# Tuning a nanobody against a halobacterial short-chain dehydrogenase/reductase

The starting design is a 120-residue nanobody that meets its target, a short-chain dehydrogenase/reductase from Halobacteria, with all three CDRs.

Target: MRSDSTAVVTGGGRGIGQAIAVELAKDGADVVLAGIDEGGMEETVSLIESEGQRAIDQYTDLKHYESVQSSIDTALEEFESIDILVNNAGIAGPTASCEEVSVEEWDDTIDVNLRGPFFACKEVLPVMKAQQYGRIVNVASVTGKRPLEQRTPYAATKMGLIGFTRTLAAEVGEYNINVNAICPGSVDGPRIRRVFEQKAESTGQSYEDVRQAAESESPRGELVEREDIAELAAFLCSDESERITGQDLNVSAGKVMY

Starting nanobody: QVQLQESGGGLVQPGGSLRLSCTASESLDDFDSVGWYRQISGKERELVARINLGTNSTDYSDSVKGRFTITRDNTKNTVYLQMNSLKRGDTAVYYCNANLEYEDGLAFIWGQGTQVTVSS

Backbone model:
Amino acid sequence: MRSDSTAVVTGGGRGIGQAIAVELAKDGADVVLAGIDEGGMEETVSLIESEGQRAIDQYTDLKHYESVQSSIDTALEEFESIDILVNNAGIAGPTASCEEVSVEEWDDTIDVNLRGPFFACKEVLPVMKAQQYGRIVNVASVTGKRPLEQRTPYAATKMGLIGFTRTLAAEVGEYNINVNAICPGSVDGPRIRRVFEQKAESTGQSYEDVRQAAESESPRGELVEREDIAELAAFLCSDESERITGQDLNVSAGKVMY
Amino acid sequence: QVQLQESGGGLVQPGGSLRLSCTASESLDDFDSVGWYRQISGKERELVARINLGTNSTDYSDSVKGRFTITRDNTKNTVYLQMNSLKRGDTAVYYCNANLEYEDGLAFIWGQGTQVTVSS
């Protein structure tokens, strides 16, 4: 990673985004957290400061271009450069048959998961081009590559990010800007554990049996940790990955290989 | 375990107003949305209003649009349902629900419910 790097991370208040923000800080980046989870972002700021780096949090509603624009302007005022952009913010969207998805729910999912990353890229790319340096990481999902019934808006946005990643990488490679996607599989944490608890209750299975069944879906026999995602993101933002661009890399313990 | 506690129900005349509260015992950071549902006597539980915690976008059933408003207070782990211009047909037990959707699985929590009775 370049000395004195500045990173913008969306959705950095918890989970994968928090782990990425902290890992970048361990590698020497100052971090701007852009999102709506103000309490979670304050926690992440504290974690980053404990690593000896600077952090600020900026309320950012990815559905609104002006909010993204303002947050990027503030980041430049504070740090004078933006070397890294991590588009991690996202929402699950509805679970429903396609024809039962409301237009409003579909629009919300698109706006956060796909249009938001476009807004962030639109604002940071002129800066990165002027710097002749940039690293963009889009957090997609294996779900975009693998079907998941009743999740058409989510799957569409995550596949859209892969297409967006490839095309943008081709456009900006000449400016020393890399653009890659990370496609997580099942990541251990409070959310999946709650799903396991619900399944255990509804089926009469033990929690451990439910968890073990999920773990056995991959060749490694285990879930992914948020730190696995964060370490790959930091590597893709480093000089050691200079010639890796336009890729969509799975971190799924081998559950998805394409 | 997160628990949801509803309050604010009661007896009200037609045309009146009530505000329901749903307070979580812990943060709802892991959940995607909070909804208000109601069960009219002899009928299935139905959605009344829902707020997405990641976007603050709201959704309402047709029967309550323009009369009910769902809001949240992030500092108190509380979601409100403001019910105006109440009608006799709004009489029901109102339940708060928090849910999350992860991969092909769901998790949710229901409150115990609070009675709203609209009568003259």
């Amino acid at each position: 990673m370049r000395s004195d790097s500045t990173a913008v991370v969306t959705g950095g208040g918890r989970g994968i985004g928090q782990a990425i923000a902290v890992e970048l800080a361990k590698d020497g980046a100052d971090v701007v957290l852009a999102g709506i989870d103000e309490g979670g972002m304050e926690e992440t700021v504290s974690l980053i400061e404990s690593e000896g780096q600077r952090a600020i949090d900026q309320y950012t509603d990815l559905k609104h271009y002006e909010s993204v624009q303002s947050s990027i302007d503030t980041a430049l005022e504070e740090f004078e450069s933006i070397d890294i952009l991590v588009n991690n913010a996202g929402i699950a969207g509805p679970t429903a048959s396609c024809e039962e998805v409301s237009v409003e729910e579909w629009d919300d999912t698109i706006d956060v998961n796909l249009r938001g990353p476009f807004f962030a890229c639109k604002e940071v790319l002129p800066v990165m081009k002027a710097q002749q340096y940039g690293r963009i990481v889009n957090v997609a999902s294996v779900t975009g590559k693998r079907p998941l019934e009743q999740r058409t808006p989510y799957a569409a946005t995550k596949m859209g990010l892969i297409g967006f990643t490839r095309t943008l990488a081709a456009e900006v490679g000449e400016y020393n800007i890399n653009v890659n996607a990370i496609c997580p599989g099942s990541v251990d944490g409070p959310r999946i554990r709650r799903v396991f608890e619900q399944k255990a209750e509804s089926t009469g299975q033990s929690y451990e049996d439910v968890r073990q069944a999920a773990e056995s879906e991959s060749p490694r026999g285990e879930l992914v940790e948020r730190e696995d995602i964060a370490e790959l993101a930091a590597f893709l933002c480093s000089d050691e990955s200079e010639r890796i661009t336009g890729q969509d890399l799975n971190v799924s313990a081998g559950k998805v290989m394409y | 375990q997160v628990q949801l506690q509803e309050s604010g129900g009661g007896l009200v005349q037609p045309g009146g107003s009530l505000r329901l509260s749903c307070t979580a015992s812990e943060s709802l950071d892991d959940f995607d949305s909070v909804g208000w549902y109601r069960q009219i006597s002899g009928k299935e539980r139905e959605l009344v209003a829902r707020i997405n915690l990641g976007t603050n976008s709201t959704d309402y059933s047709d029967s309550v649009k323009g009369r009910f408003t769902i809001t949240r207070d992030n500092t108190k782990n509380t979601v409100y349902l403001q019910m105006n211009s109440l009608k006799r047909g709004d009489t029901a037990v109102y339940y708060c629900n928090a849910n999350l959707e992860y991969e092909d699985g769901l998790a949710f929590i229901w409150g115990q419910g609070t009675q709203v009775t609209v009568s003259s």

Numbering runs sequentially along each chain, without an antibody scheme. Every structure here is predicted, and every change in binding is a computer model's judgment, not a measurement.

CDR1 faces the target's R14, R191 and R194, and CDR2 sits by its K63, I91 and D108. CDR3 lies along the target helix spanning P190 to K199 and reaches the neighboring loops. Swaps are always in the nanobody, and each mutant is compared with the baseline, the best design so far.

## CDR1 and CDR3 near the target's arginines

The first mutant combines D29F and L100T. D29 rests against the target's R14 and hydrogen-bonds to it through the backbone, while L100 leans on target R191 and R194. The pair comes out ahead in the prediction and becomes the baseline. F29 spreads across target R14, I36 and D37, T100 keeps R191, and the nanobody's E26 gains a salt bridge to R194. The ring plausibly covers more surface than aspartate can, though neither swap is tested alone.

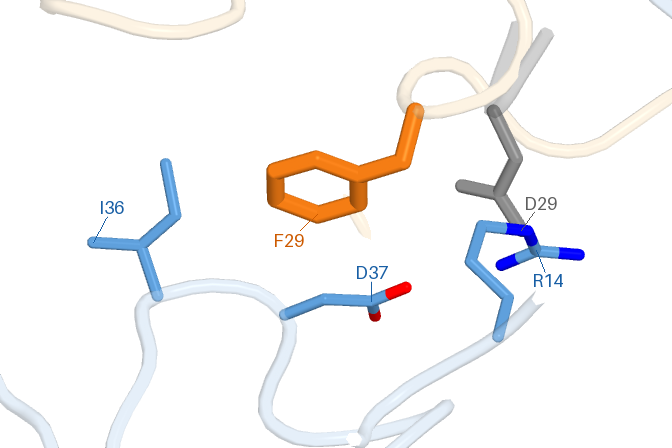
D29F beside target R14, I36 and D37, with the old side chain gray, the new one orange and target residues blue. Throughout, dashed lines are the polar contacts of just the one model drawn; only those that persist from model to model count as bonds in the text.

Next come D30E and L106I. D30 now forms salt bridges with target R14 and R194, and L106 only grazes target V195 and Q198. This mutant is computed to be favorable, so both swaps carry forward. E30 keeps a backbone hydrogen bond to R194 but neither salt bridge, while I106 settles against target T95. That packing may help, but the contacts don't fully explain the gain.

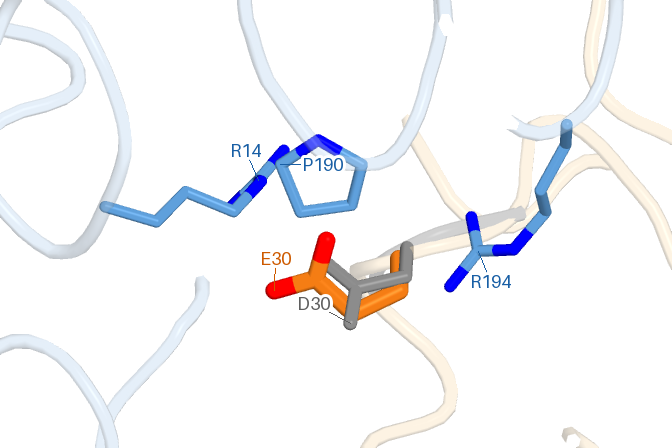
D30E with target R14, P190 and R194.

## The CDR3 tip and the CDR2 patch

E101N and D104G remove acidic side chains from CDR3. E101 hydrogen-bonds to target T95 and, through its backbone, to R191, while D104 brushes target L148. The change is predicted to be neutral, and the baseline stays. N101 keeps the T95 bond, though the R191 bond goes, and G104 remains peripheral. Neither charge appears essential.

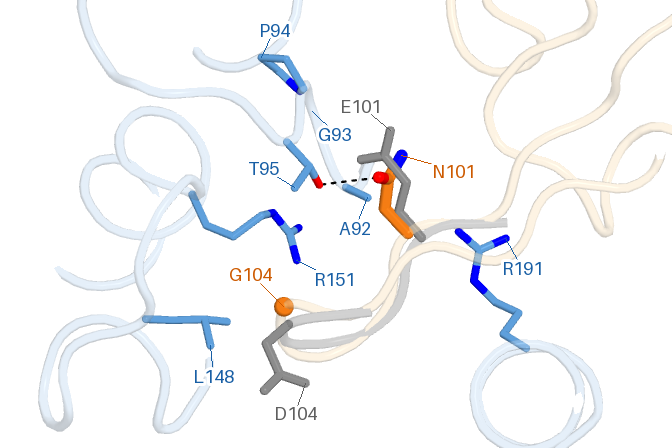
E101N and D104G with target A92, G93, P94, T95, L148, R151 and R191.

In CDR2, N52H replaces a residue with no lasting hold on the target, and G54I replaces a glycine that skims target I36 and I91. The mutant comes out level and is set aside. H52 stays unengaged. I54 nestles against both isoleucines, but the nanobody's T55 loses I91, so one contact may simply displace another.

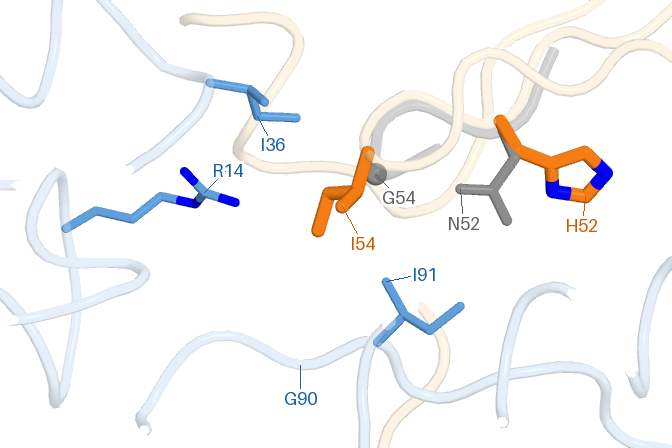
G54I and N52H with target R14, I36, G90 and I91.

T100W, Y102W and G105M all enlarge CDR3. T100 touches target R191, and G105 is just within reach of target V195. Y102 lies against target S186, R191 and I192 and hydrogen-bonds to the V187 backbone. By the model, this mutant is less likely to bind, and it is dropped. W100 engages R191 and R194, M105 meets V195, and W102 reaches target F196 but loses the V187 bond. The nanobody's E103 also ends up near target E217, a like charge. The added bulk may shift the loop unhelpfully.

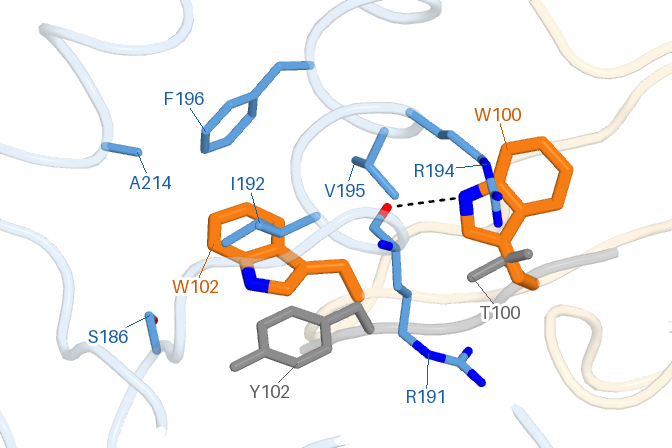
Y102W and T100W with target S186, R191, I192, R194, V195, F196 and A214.

Another mutant pairs N52H, at the unengaged CDR2 position, with G105L, at the glycine skimming target V195. It is computed to be neutral and is not kept. L105 fits against target V195, F196 and K199, a reasonable setting for leucine, but the nanobody's E103 loses its packing with target S186, perhaps offsetting that.

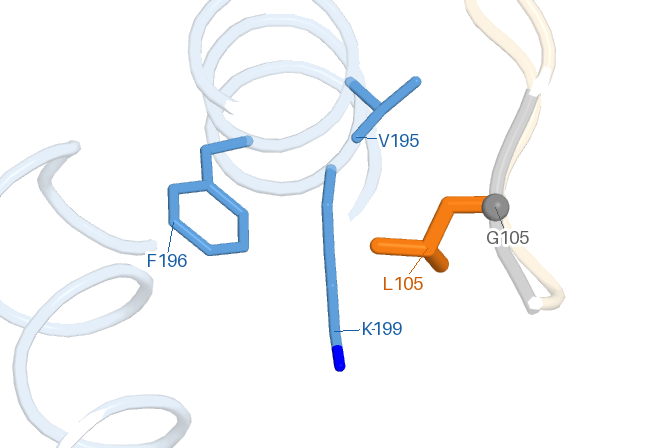
G105L with target V195, F196 and K199.

N52H then appears with D104G, again removing the aspartate that brushes target L148. The prediction puts it level with the baseline, which stands. G104 makes only glancing contacts. Target R151 trades a backbone hydrogen bond with the nanobody's E103 for a salt bridge with its E101, possibly an even exchange.

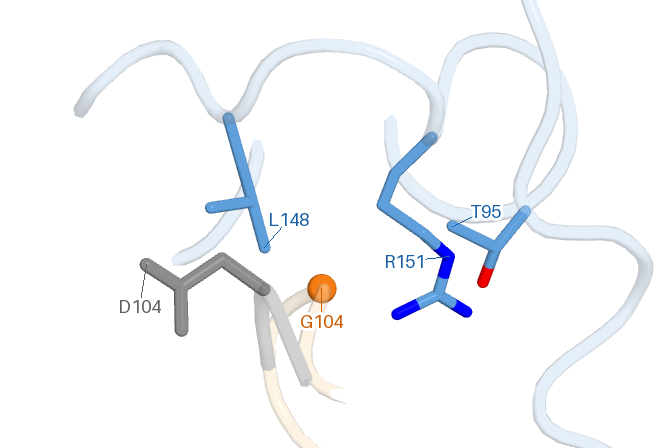
D104G with target T95, L148 and R151.

## CDR2 and the middle of CDR3

S57K and I106V come together. S57 hydrogen-bonds to target K63 and D108, and I106 rests on target T95. The combination is predicted to be deleterious and is discarded. K57 forms a salt bridge with target E104 but gives up both of serine's bonds, while the shorter V106 leaves T95. Either loss could outweigh the new charge pair.

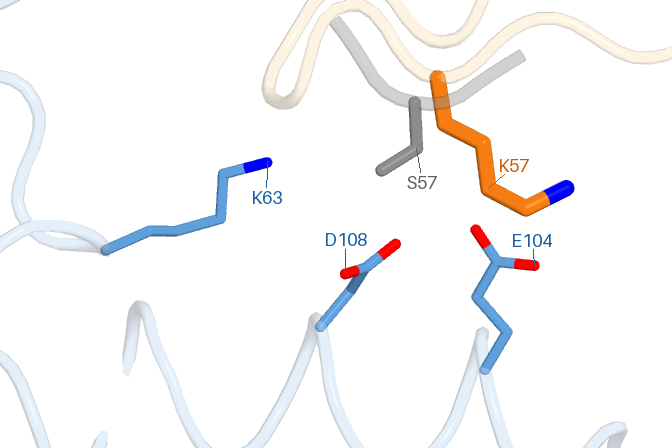
S57K with target K63, E104 and D108.

G54S and G105Y give side chains to the glycines that lightly touch target I36 and I91, and target V195, respectively. This mutant comes out behind in the prediction, so the baseline holds. S54 meets I91 as the nanobody's T55 loses it. Y105 contacts V195 without leucine's reach to F196 and K199, and the nanobody's Y102 slips off target R191. The ring may fit poorly, but the swaps aren't separated.

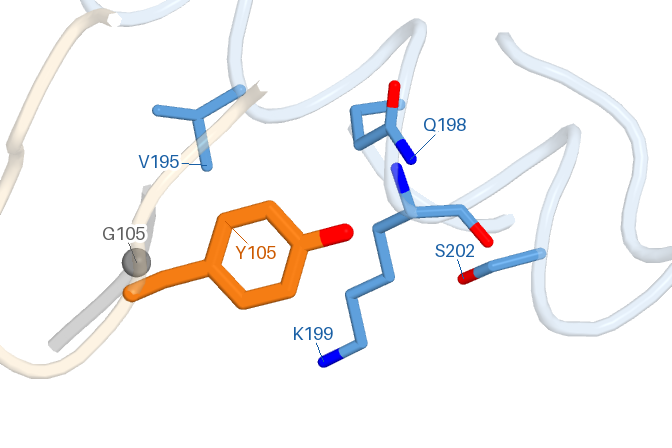
G105Y with target V195, Q198, K199 and S202.

N52H, N99M and E101N alter two asparagines with no consistent target contact, plus the glutamate bonded to target T95 and R191. The model finds binding about equally likely, and nothing carries forward. H52 and M99 stay out of contact, while N101 preserves both bonds and adds one to the target's G93 backbone. An amide seems an adequate substitute here.

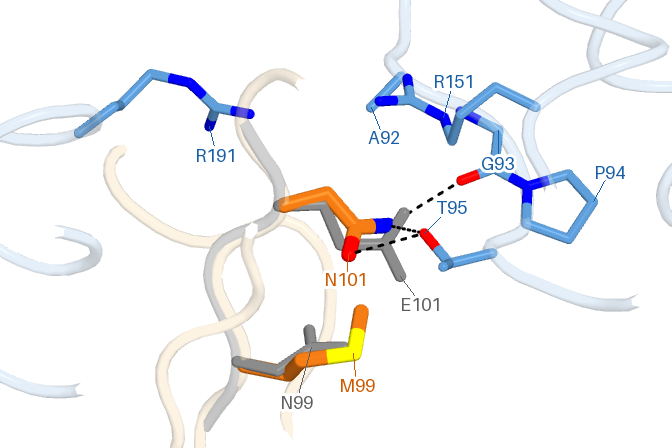
E101N and N99M with target A92, G93, P94, T95, R151 and R191.

G54I returns with Y102D, changing the glycine near target I36 and I91 and the tyrosine held among target S186, V187, R191 and I192. The result is predicted to be neutral, leaving the baseline in place. I54 again contacts both isoleucines. D102 loses the V187 bond but keeps I192 and makes a backbone hydrogen bond to target R151, while the nanobody's E103 finds hydrogen bonds to target S141 and T143. These may compensate for the missing tyrosine.

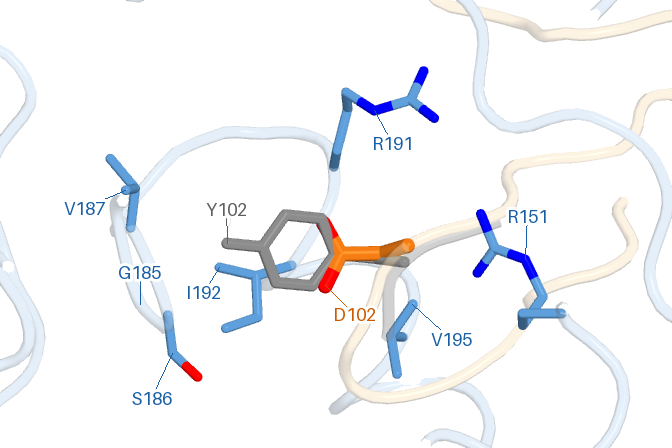
Y102D with target R151, G185, S186, V187, R191, I192 and V195.

## Position 55 and CDR3 along the helix

T55N joins Y102W and G105Q. T55 sits among target K63, I91 and D108, Y102 bonds to the target's V187 backbone, and G105 grazes target V195. The mutant is computed to be strongly unfavorable and is dropped. N55 hydrogen-bonds to D108 but loses I91, W102 again lacks the V187 bond, and Q105 touches only V195. Since the aspartate mutant tolerates losing that bond, tryptophan's bulk or the loss of threonine's compact fit may matter more.

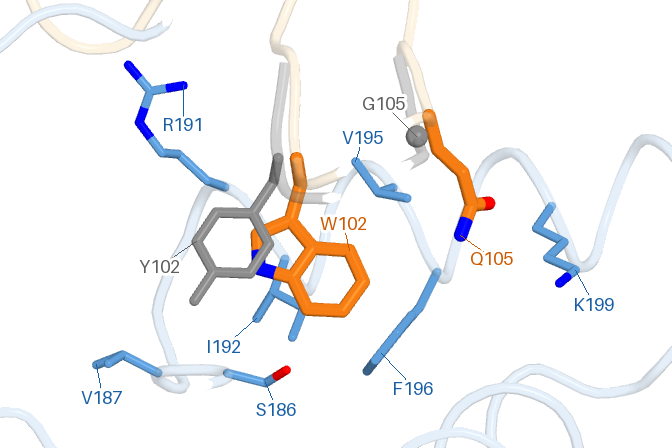
Y102W and G105Q with target S186, V187, R191, I192, V195, F196 and K199.

D104G and G105L are now combined with F108N. D104 and G105 lightly touch target L148 and V195, respectively, and F108 hydrogen-bonds through its backbone to target Q198. This mutant is predicted to be beneficial and becomes the baseline. L105 again lies against V195, F196 and K199, N108 keeps the backbone bond, and the nanobody's F31 and T100 close in on target R194. Glycine at 104 may let the leucine settle, but each appeared in neutral mutants before, and F108N could equally be responsible.

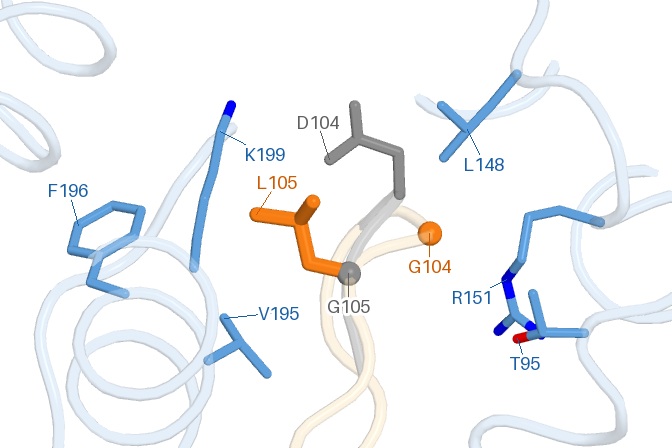
G105L and D104G with target T95, L148, R151, V195, F196 and K199.

F29Y, T55H and A107I each enlarge a contact residue. F29 covers target R14, I36 and D37, T55 sits among target K63, I91 and D108 with a hydrogen bond to D108, and A107 touches target R194, V195 and Q198. The mutant comes out far behind in the prediction and is not kept. Y29 adds a bond to the I36 backbone. H55 reaches target V112 but loses the D108 bond, I107 loses R194, and the nanobody's Y102 lets go of target V187. Crowding at 55 or 107 is a plausible cause.

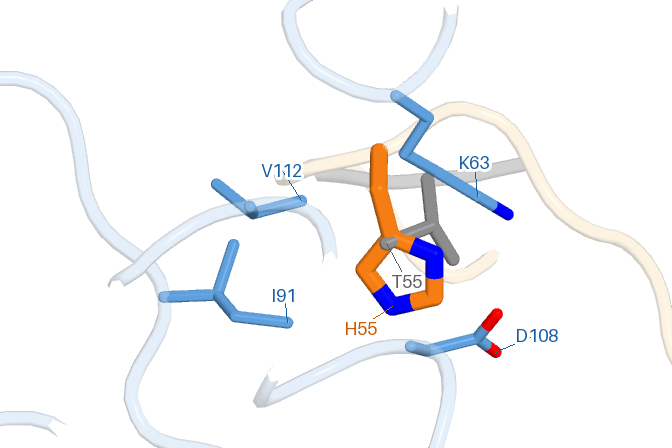
T55H with target K63, I91, D108 and V112.

## What this target wants from a binder

The best design carries D29F, D30E, L100T, D104G, G105L, L106I and F108N. By the model, it is far more likely to bind than the start, and its interface is predicted with confidence.

Its sequence: QVQLQESGGGLVQPGGSLRLSCTASESLFEFDSVGWYRQISGKERELVARINLGTNSTDYSDSVKGRFTITRDNTKNTVYLQMNSLKRGDTAVYYCNANTEYEGLIANIWGQGTQVTVSS

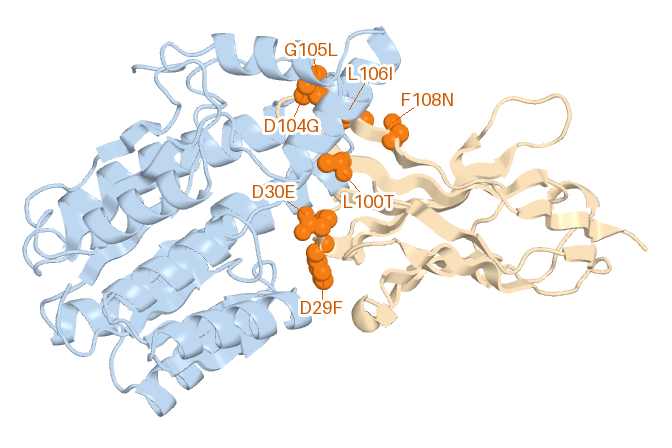
The whole final complex, with the target pale blue, the nanobody pale orange and side chains that differ from the start as orange spheres.

The predictions favor a nanobody that wraps the target's R191 and R194, with acidic E26 and D32 supplying salt bridges and F31, T100 and I109 supplying packing. They favor nonpolar side chains at distinct patches: F29 over target R14, I36 and D37, L105 against target V195, F196 and K199, and I106 on target T95. Small hydroxyl-bearing T55 and S57 suit the region around target D108, and compact A107 suits the helix. Y102 bonds to the target's V187 backbone, though a mutant with aspartate there holds level, as do those with histidine at 52 or asparagine at 101.

The swaps to be wary of are tryptophan at 102, asparagine or histidine at 55, and lysine at 57 together with valine at 106. Methionine, tyrosine and glutamine at 105 also occur only in mutants predicted to fall behind. Every mutant contains several swaps, so these preferences are inferences from combinations.